Biochemist: The target is bacterial small ribosomal subunit protein uS8: MITDPIADLLTRIRNASRARHEFVLIPYSKIKESLVTVLSAEGFIGEVKIVRNEKFPQLKVFLIPENSAIELVRKSTPGRRSYLSCSDLRPVKNGYGIGIVSTSKGLLITEKAIEEGLGGEYICEVY

The starting nanobody, numbered sequentially along its chain, is: QVQLQESGGGLVQAGDSLRLSCAASGRTSELKTMGWFRQAPGKEREFVAGIRLSSGTTHYADFVKGRFTISRDNVKNTVYLQMNSLKPEDTAVYYCAARDYGGNFNDPSLYKYWGQGTQVTVSS

In silico complex, binder last:
Amino acid sequence: MITDPIADLLTRIRNASRARHEFVLIPYSKIKESLVTVLSAEGFIGEVKIVRNEKFPQLKVFLIPENSAIELVRKSTPGRRSYLSCSDLRPVKNGYGIGIVSTSKGLLITEKAIEEGLGGEYICEVY
Amino acid sequence: QVQLQESGGGLVQAGDSLRLSCAASGRTSELKTMGWFRQAPGKEREFVAGIRLSSGTTHYADFVKGRFTISRDNVKNTVYLQMNSLKPEDTAVYYCAARDYGGNFNDPSLYKYWGQGTQVTVSS
């Protein structure tokens, strides 16, 4: 059923934010944890906790009521990968959004990737 | 609970520079975004510059046109506004503002904490 776990994550956050839920539970994976950690550090979502429900860990992602209109746009997908060089990276929404790039140093926002001279797989944009 | 204190305002002549400071105290670890707004007599408060504290990403109002630079010192929990090539039109009370999330810098209603303001007066 789920062919793009990152797109599923972004959709769950968007839907829960639109519904003004306090948090959303997402099945754990290392890449999902890395992604929500970046979003939390940049202040697009709240605190992230790992919770265990008997057998499977989950990410408990707290949402920000003031940011219920958050946009999360999937870019590179399993069926159509998108790779950008450092020189191709652009600010998202004139800087108040973020783009997230999978680089040799892990997930970085576009501004940091440009600073480091790194390109990679263009994962998503958030604003 | 966060408190913001601006400093560095004053009276200067057109073409001069000023550097404003905004020191944050209290539970500052929650802060994600800080910015500068200004309000001239008879006008509404308007966005000047903003910075995302984690990444240092900045955003500027169009009227800044490269004259102002926002920066941060995370050790001191302080944000600065370097204002160069000042014009009489820049005369205003400058306010520091902060909040615990990212996103759009521009809307003052989205900011949770405010300083009391510092007066900048630019004479011709």

Structural biologist: Every structure and change in binding here is a computational prediction, not a measurement.

Biochemist: Does K32R/G102K improve or worsen binding?

Structural biologist: It is predicted to worsen it. The binder keeps a positive charge at position 32 in CDR1 and gains one in CDR3, in place of flexible Gly102. Neither design docks reliably, so contacts can't explain the loss. The starting nanobody remains our reference, the design to beat.

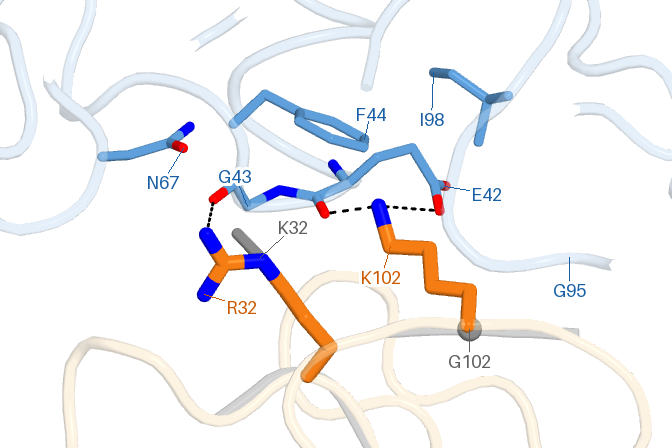
K32R/G102K near target Glu42, Phe44 and Asn67, the old binder overlaid on the new pose, with old side chains gray, new ones orange and target residues blue. Dashes in these pictures mark polar contacts in a single prediction; the description keeps to bonds found in a majority of the models.

Biochemist: Is S54Q/S55G harmful or helpful?

Structural biologist: Harmful, by prediction. The binder's CDR2 loses two small hydroxyl side chains, one becoming a longer amide and the other disappearing. With no dependable placement before or after, I can't assign them partners.

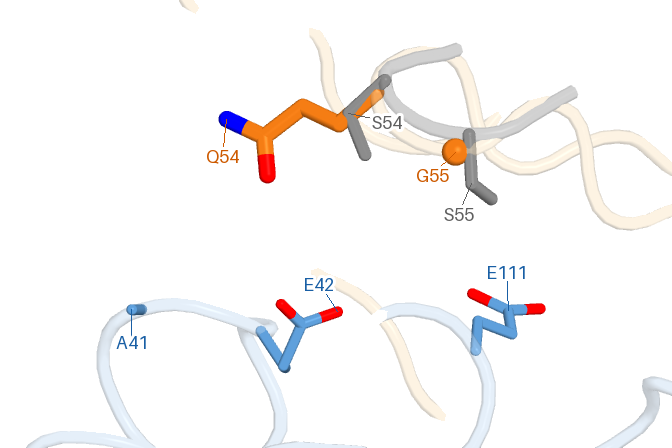
S54Q/S55G near target Ala41, Glu42 and Glu111, with the old binder overlaid on the new pose.

Biochemist: Would you call K32L/R52H/G103F better, worse or a tie?

Structural biologist: Worse, as modelled. These swaps take positive charge from CDR1 and CDR2 and put an aromatic ring in CDR3. How the loops meet the target is still unresolved.

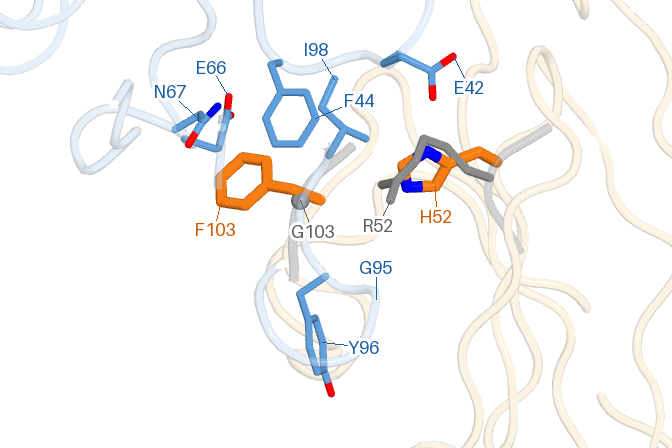
R52H/G103F with target Glu42, Phe44, Asn67 and Tyr96.

Biochemist: Does K32V/R52Q/S54H hold the target more tightly?

Structural biologist: Seemingly not; its predicted grip loosens. The binder again gives up Lys32 and Arg52. Their charges may be useful, but without a trustworthy pose that is only a guess.

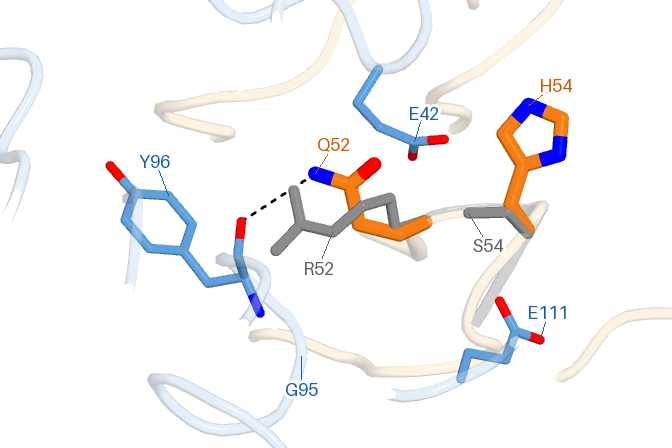
R52Q/S54H near target Glu42, Tyr96 and Glu111, with the old binder overlaid on the new pose.

Biochemist: Can you tell me whether H59K/G103W improves or worsens binding?

Structural biologist: It worsens it, in the calculation. CDR2 gains a lysine, and CDR3 trades its tiny Gly103 for the bulkiest side chain. No convincing binding arrangement emerges to show why it loses.

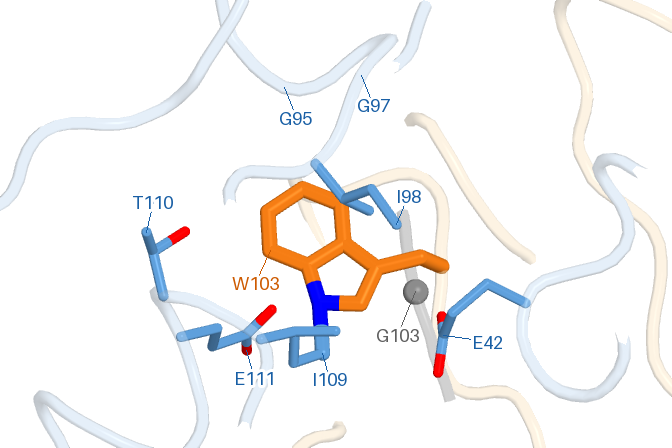
G103W near target Glu42, Ile98 and Ile109, with the old binder overlaid on the new pose.

Biochemist: Does R52F/G102Y/F105V harm or help?

Structural biologist: It is expected to harm. Rings arrive at binder positions 52 and 102, while 105 loses one. The docking remains too uncertain to interpret, and the reference is unchanged.

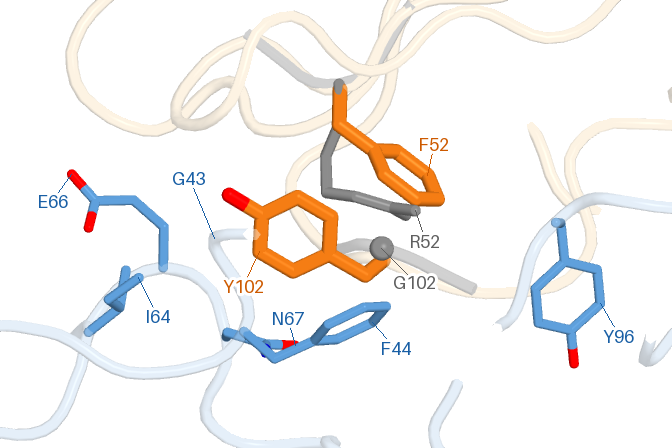
R52F/G102Y near target Phe44, Ile64 and Tyr96, with the old binder overlaid on the new pose.

Biochemist: Better, worse or a tie for G103T/N104R?

Structural biologist: Better, by prediction, and the binder now settles into a credible pose. In CDR3, Thr103 rests against target Phe44 and hydrogen-bonds to the backbone of target Tyr96. Binder Arg104 hydrogen-bonds to the target's Asn67 and Ala69 backbone. Threonine offers both a methyl for packing and a hydroxyl, while arginine carries its donors much farther than asparagine, which may suit these target loops. I can't separate their contributions. This variant becomes the reference.

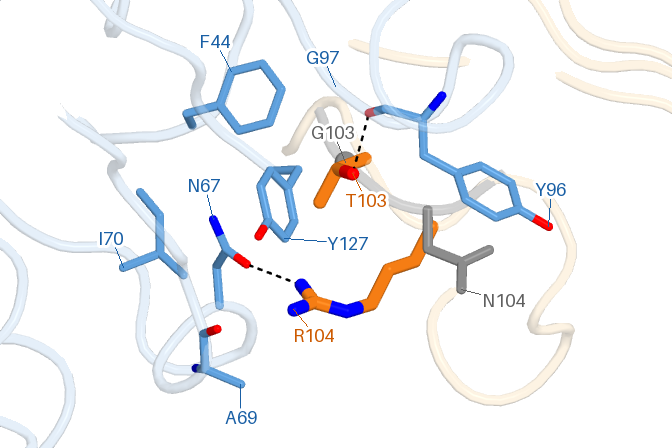
G103T/N104R with target Phe44, Asn67, Ala69 and Tyr96.

Biochemist: Does adding R52S/S54R tighten the hold?

Structural biologist: Seemingly not; the computed grip loosens greatly. In the reference, binder Arg52 lies against target Glu42 and Phe44 and hydrogen-bonds to the target backbone at Gly95 and Tyr96. Binder Ser54 bonds to the target's Glu42 and Ala41 backbone. The variant has no reliable pose, suggesting that an arginine two places along CDR2 can't substitute for that arrangement.

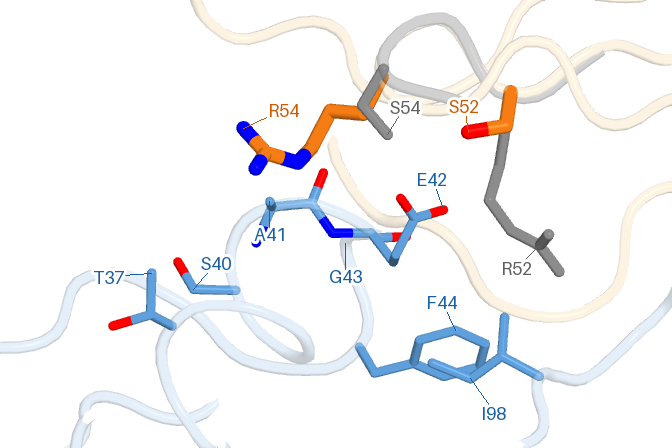
R52S/S54R near target Ala41, Glu42 and Phe44, with the variant overlaid on the earlier pose.

Biochemist: Does T58G/Y101F improve or worsen binding?

Structural biologist: It improves predicted binding by a wide margin. Binder Thr58 has no consistent partner, and Gly58 just grazes target Asn94 and Gly95. In CDR3, Phe101 keeps the tyrosine's packing against target Ile64 and Glu66 but drops Asn67. Elsewhere, the backbone of binder Arg104 gains a hydrogen bond to target Tyr96, while binder Thr103 loses its bond there and binder His59 stops packing against target Asn94.

Trimming both side chains might let the loops seat more comfortably, though the contacts don't readily account for so large a gain. Both swaps join the reference.

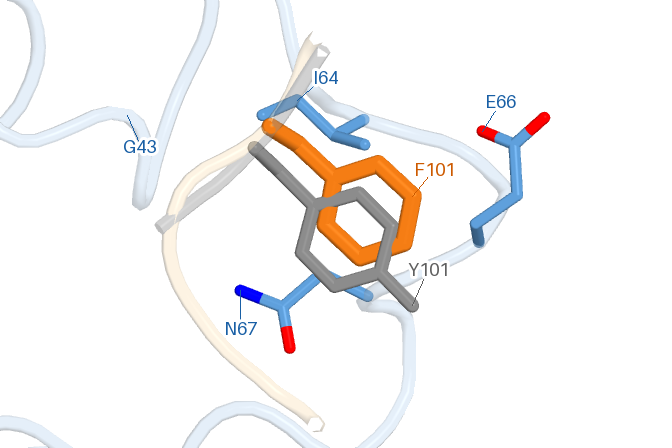
Y101F with target Gly43, Ile64, Glu66 and Asn67.

Biochemist: Is M34A/D107E harmful or helpful?

Structural biologist: Harmful, according to the model. Neither binder position, 34 in CDR1 or 107 in CDR3, touches the target consistently before or after. Binder Thr103 and Arg104 gain contacts with target Tyr96, while binder His59 loses a hydrogen bond to the backbone of target Asn94. The effect looks indirect; perhaps shrinking the methionine removes support beneath the loops.

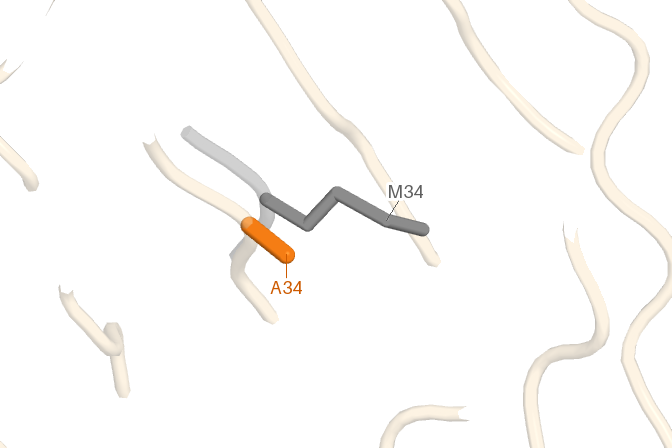
M34A in the binder, with no target residue near enough to draw.

Biochemist: How would you tag R52Y/T57S: better, worse or tie?

Structural biologist: Far worse, as predicted. In the reference, binder Arg52 makes a salt bridge with target Glu42 and hydrogen-bonds to the target backbone from Gly95 through Gly97. Binder Thr57 sits against target Gly95 and Glu111, bonding to the latter. Tyrosine lacks arginine's charge and spread of donors, and serine lacks threonine's methyl. Either loss could explain why the pose becomes uncertain.

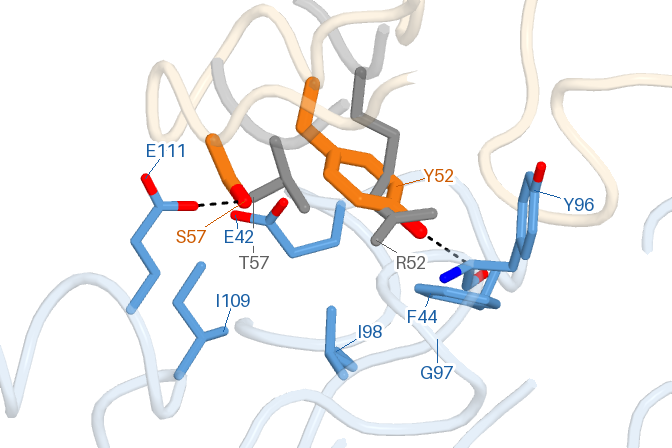
R52Y/T57S with target Glu42, Phe44, Tyr96 and Glu111.

Biochemist: Does G102N/T103V/F105M grip more tightly?

Structural biologist: Seemingly not; its modelled grip is much weaker. In the reference's CDR3, Gly102 makes a backbone-to-backbone hydrogen bond with target Gly43, Thr103 leans on target Phe44, and Phe105 meets target Tyr96. Adding an amide while removing a hydroxyl and a ring leaves no clear docking, and this round can't single out a culprit.

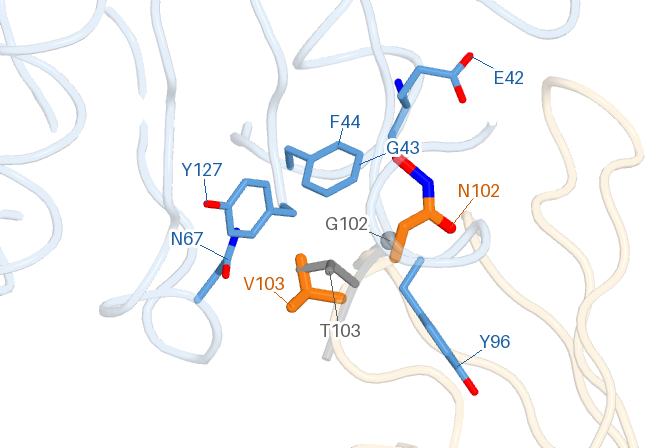
G102N/T103V with target Gly43, Phe44, Asn67 and Tyr96.

Biochemist: Does binding improve or worsen with S55A/F105T?

Structural biologist: It worsens sharply, in the prediction. Alanine can't make binder Ser55's hydrogen bond to target Glu42, and threonine offers target Tyr96 much less surface than binder Phe105. Weakening CDR2 and CDR3 together may be why the variant can't be placed reliably.

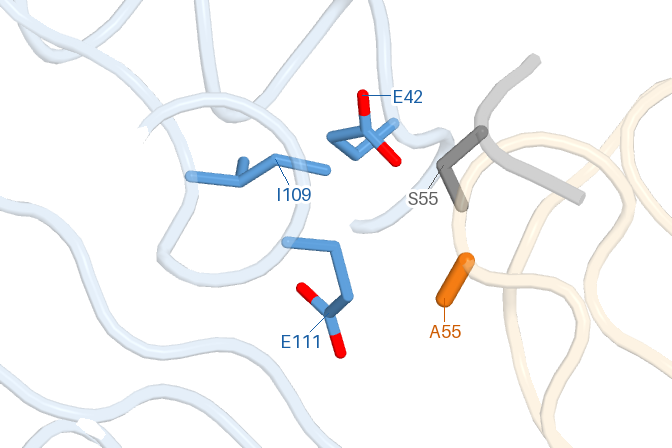
S55A with target Glu42, Ile109 and Glu111.

Biochemist: And S54D/S55T/R104D, harmful or helpful?

Structural biologist: Very harmful, as computed. Binder Ser54 and Ser55 both hydrogen-bond to target Glu42 in the reference, while binder Arg104 bonds to the target's Glu66 backbone and Tyr96 and touches its Asn67. The swaps introduce negative charge near both glutamates. Repulsion is plausible, though there is no trustworthy new pose to check.

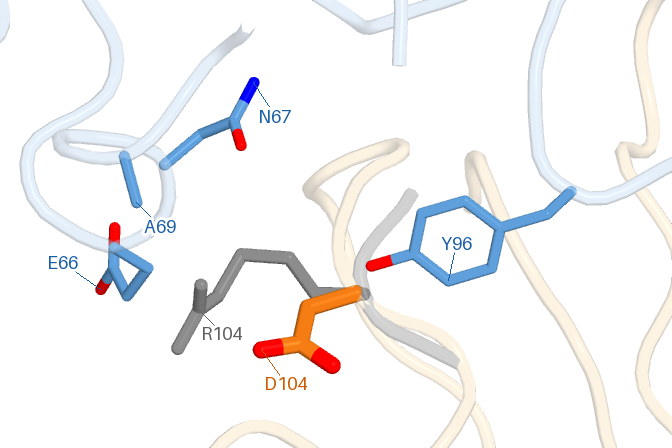
R104D near target Glu66, Asn67 and Tyr96, with the variant overlaid on the earlier pose.

Biochemist: Is R52P/S54L/F101L better, worse or a tie?

Structural biologist: Much worse, by prediction, with no settled pose. Proline and leucine can't reproduce the polar bonds from binder Arg52 and Ser54 to target Glu42, and proline may also distort CDR2. Binder position 101 stays hydrophobic but loses the flat ring that lies against target Ile64 and Glu66.

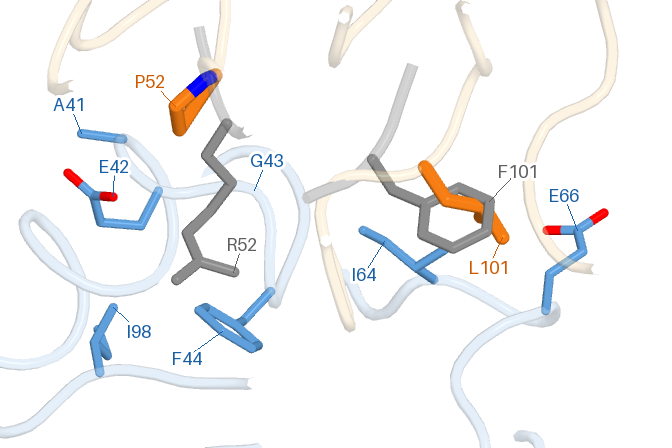
R52P/F101L with target Glu42, Phe44, Ile64 and Glu66.

Biochemist: Does T57P/G102N/N106D hold on more tightly?

Structural biologist: Seemingly yes, in the model. Binder Pro57 gives up threonine's hydrogen bond to target Glu111 but still packs there and on target Gly95, and also reaches target Pro91. Binder Asn102 keeps the backbone bond to target Gly43, nestles against the target's Gly43 and Phe44, and adds hydrogen bonds to its Asn67 and Tyr96 backbone. Binder position 106 has no steady partner either way.

Meanwhile, binder Arg52 gains a salt bridge to target Glu111 but lets go of target Phe44, Tyr96 and Gly97. Binder His59 packs against target Asn94, and binder Thr103 bonds to target Asn67. Asparagine may fill space that glycine leaves empty, but it also appears in the failed G102N/T103V/F105M, so its company seems to matter. All three swaps enter the reference.

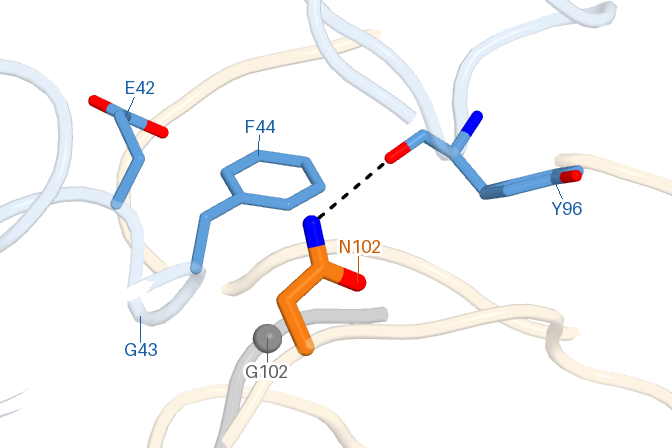
G102N with target Glu42, Gly43, Phe44 and Tyr96.

Biochemist: Would P57Y/T103V/F105M improve or worsen binding?

Structural biologist: It is predicted to worsen it greatly. Binder Tyr57 touches target Asn94 and Gly95, missing proline's contacts with target Pro91 and Glu111. Binder Val103 packs against target Phe44 and Asn67 but has no hydroxyl to bond with the latter. Binder Met105 loses the ring's contact with target Tyr96, and binder Arg104 stops packing there too. Binder Asn102 also loses its bond to target Asn67, and new contacts from binder Arg52 and Ser55 evidently don't compensate. Both rounds containing T103V/F105M fare badly, which casts suspicion on that pair.

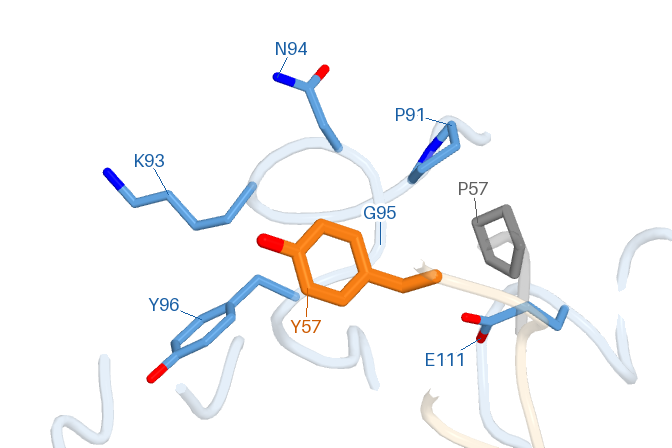
P57Y with target Pro91, Asn94, Gly95 and Glu111.

Biochemist: Is S55N/G58V/N102G harmful or helpful?

Structural biologist: Strongly harmful, by prediction, and the placement becomes doubtful. Restoring binder Gly102 removes the side chain lying against target Gly43 and Phe44. In the reference, binder Ser55 only brushes target Ile109, Glu111, Lys112 and Glu115, and binder Gly58 skims target Asn94. Larger residues there might crowd the interface or reshape CDR2. The reference stands.

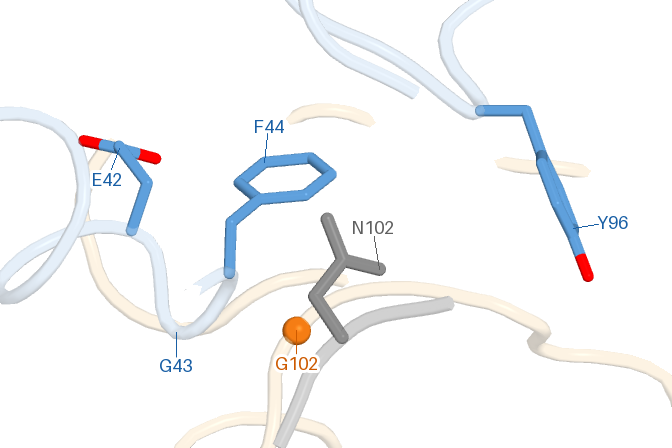
N102G with target Glu42, Gly43, Phe44 and Tyr96.

Biochemist: Which design comes out best overall?

Structural biologist: The one carrying T57P/T58G/Y101F/G102N/G103T/N104R/N106D. It is predicted to bind far better than the start, with moderate confidence in its interface. Its sequence is: QVQLQESGGGLVQAGDSLRLSCAASGRTSELKTMGWFRQAPGKEREFVAGIRLSSGPGHYADFVKGRFTISRDNVKNTVYLQMNSLKPEDTAVYYCAARDFNTRFDDPSLYKYWGQGTQVTVSS

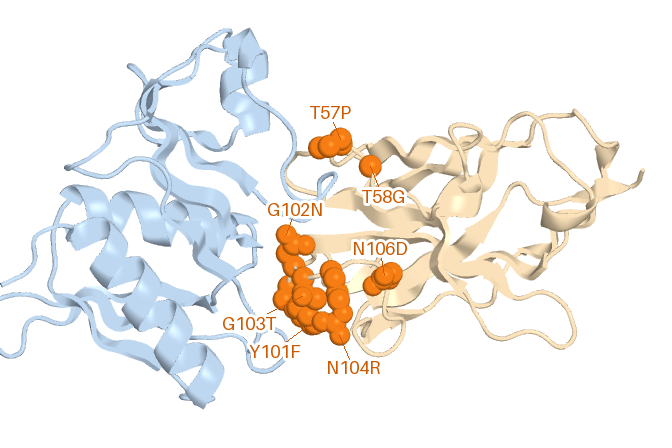
The whole final complex, target pale blue and binder pale orange, with side chains that differ from the start as orange spheres.

Biochemist: So what does this target want from a binder?

Structural biologist: The predictions favor a CDR2 that complements the target's acidic residues: Arg52 bridging target Glu42 and Glu111, and a small hydroxyl at Ser54 bonding to that same Glu42. Compact binder Pro57 fits against target Pro91, Gly95 and Glu111, followed by Gly58 and then His59, which meets target Asn94. From CDR1, Lys32 bonds to the backbone of target Ala41.

In CDR3, they favor aromatic rings flanking polar residues. Binder Phe101 covers target Ile64 and Glu66, while binder Phe105 and the long Arg104 pack against target Tyr96. Between them, the amide-bearing Asn102 fits against target Gly43 and Phe44, and the hydroxyl-bearing Thr103 bonds to target Asn67.

They disfavor replacing binder Arg52, Ser54, Ser55 or Phe105, adding acids beside the target's glutamates, bulking up binder positions 57 and 58, and putting valine at 103. Because every swap comes with others, these preferences are inferred from combinations.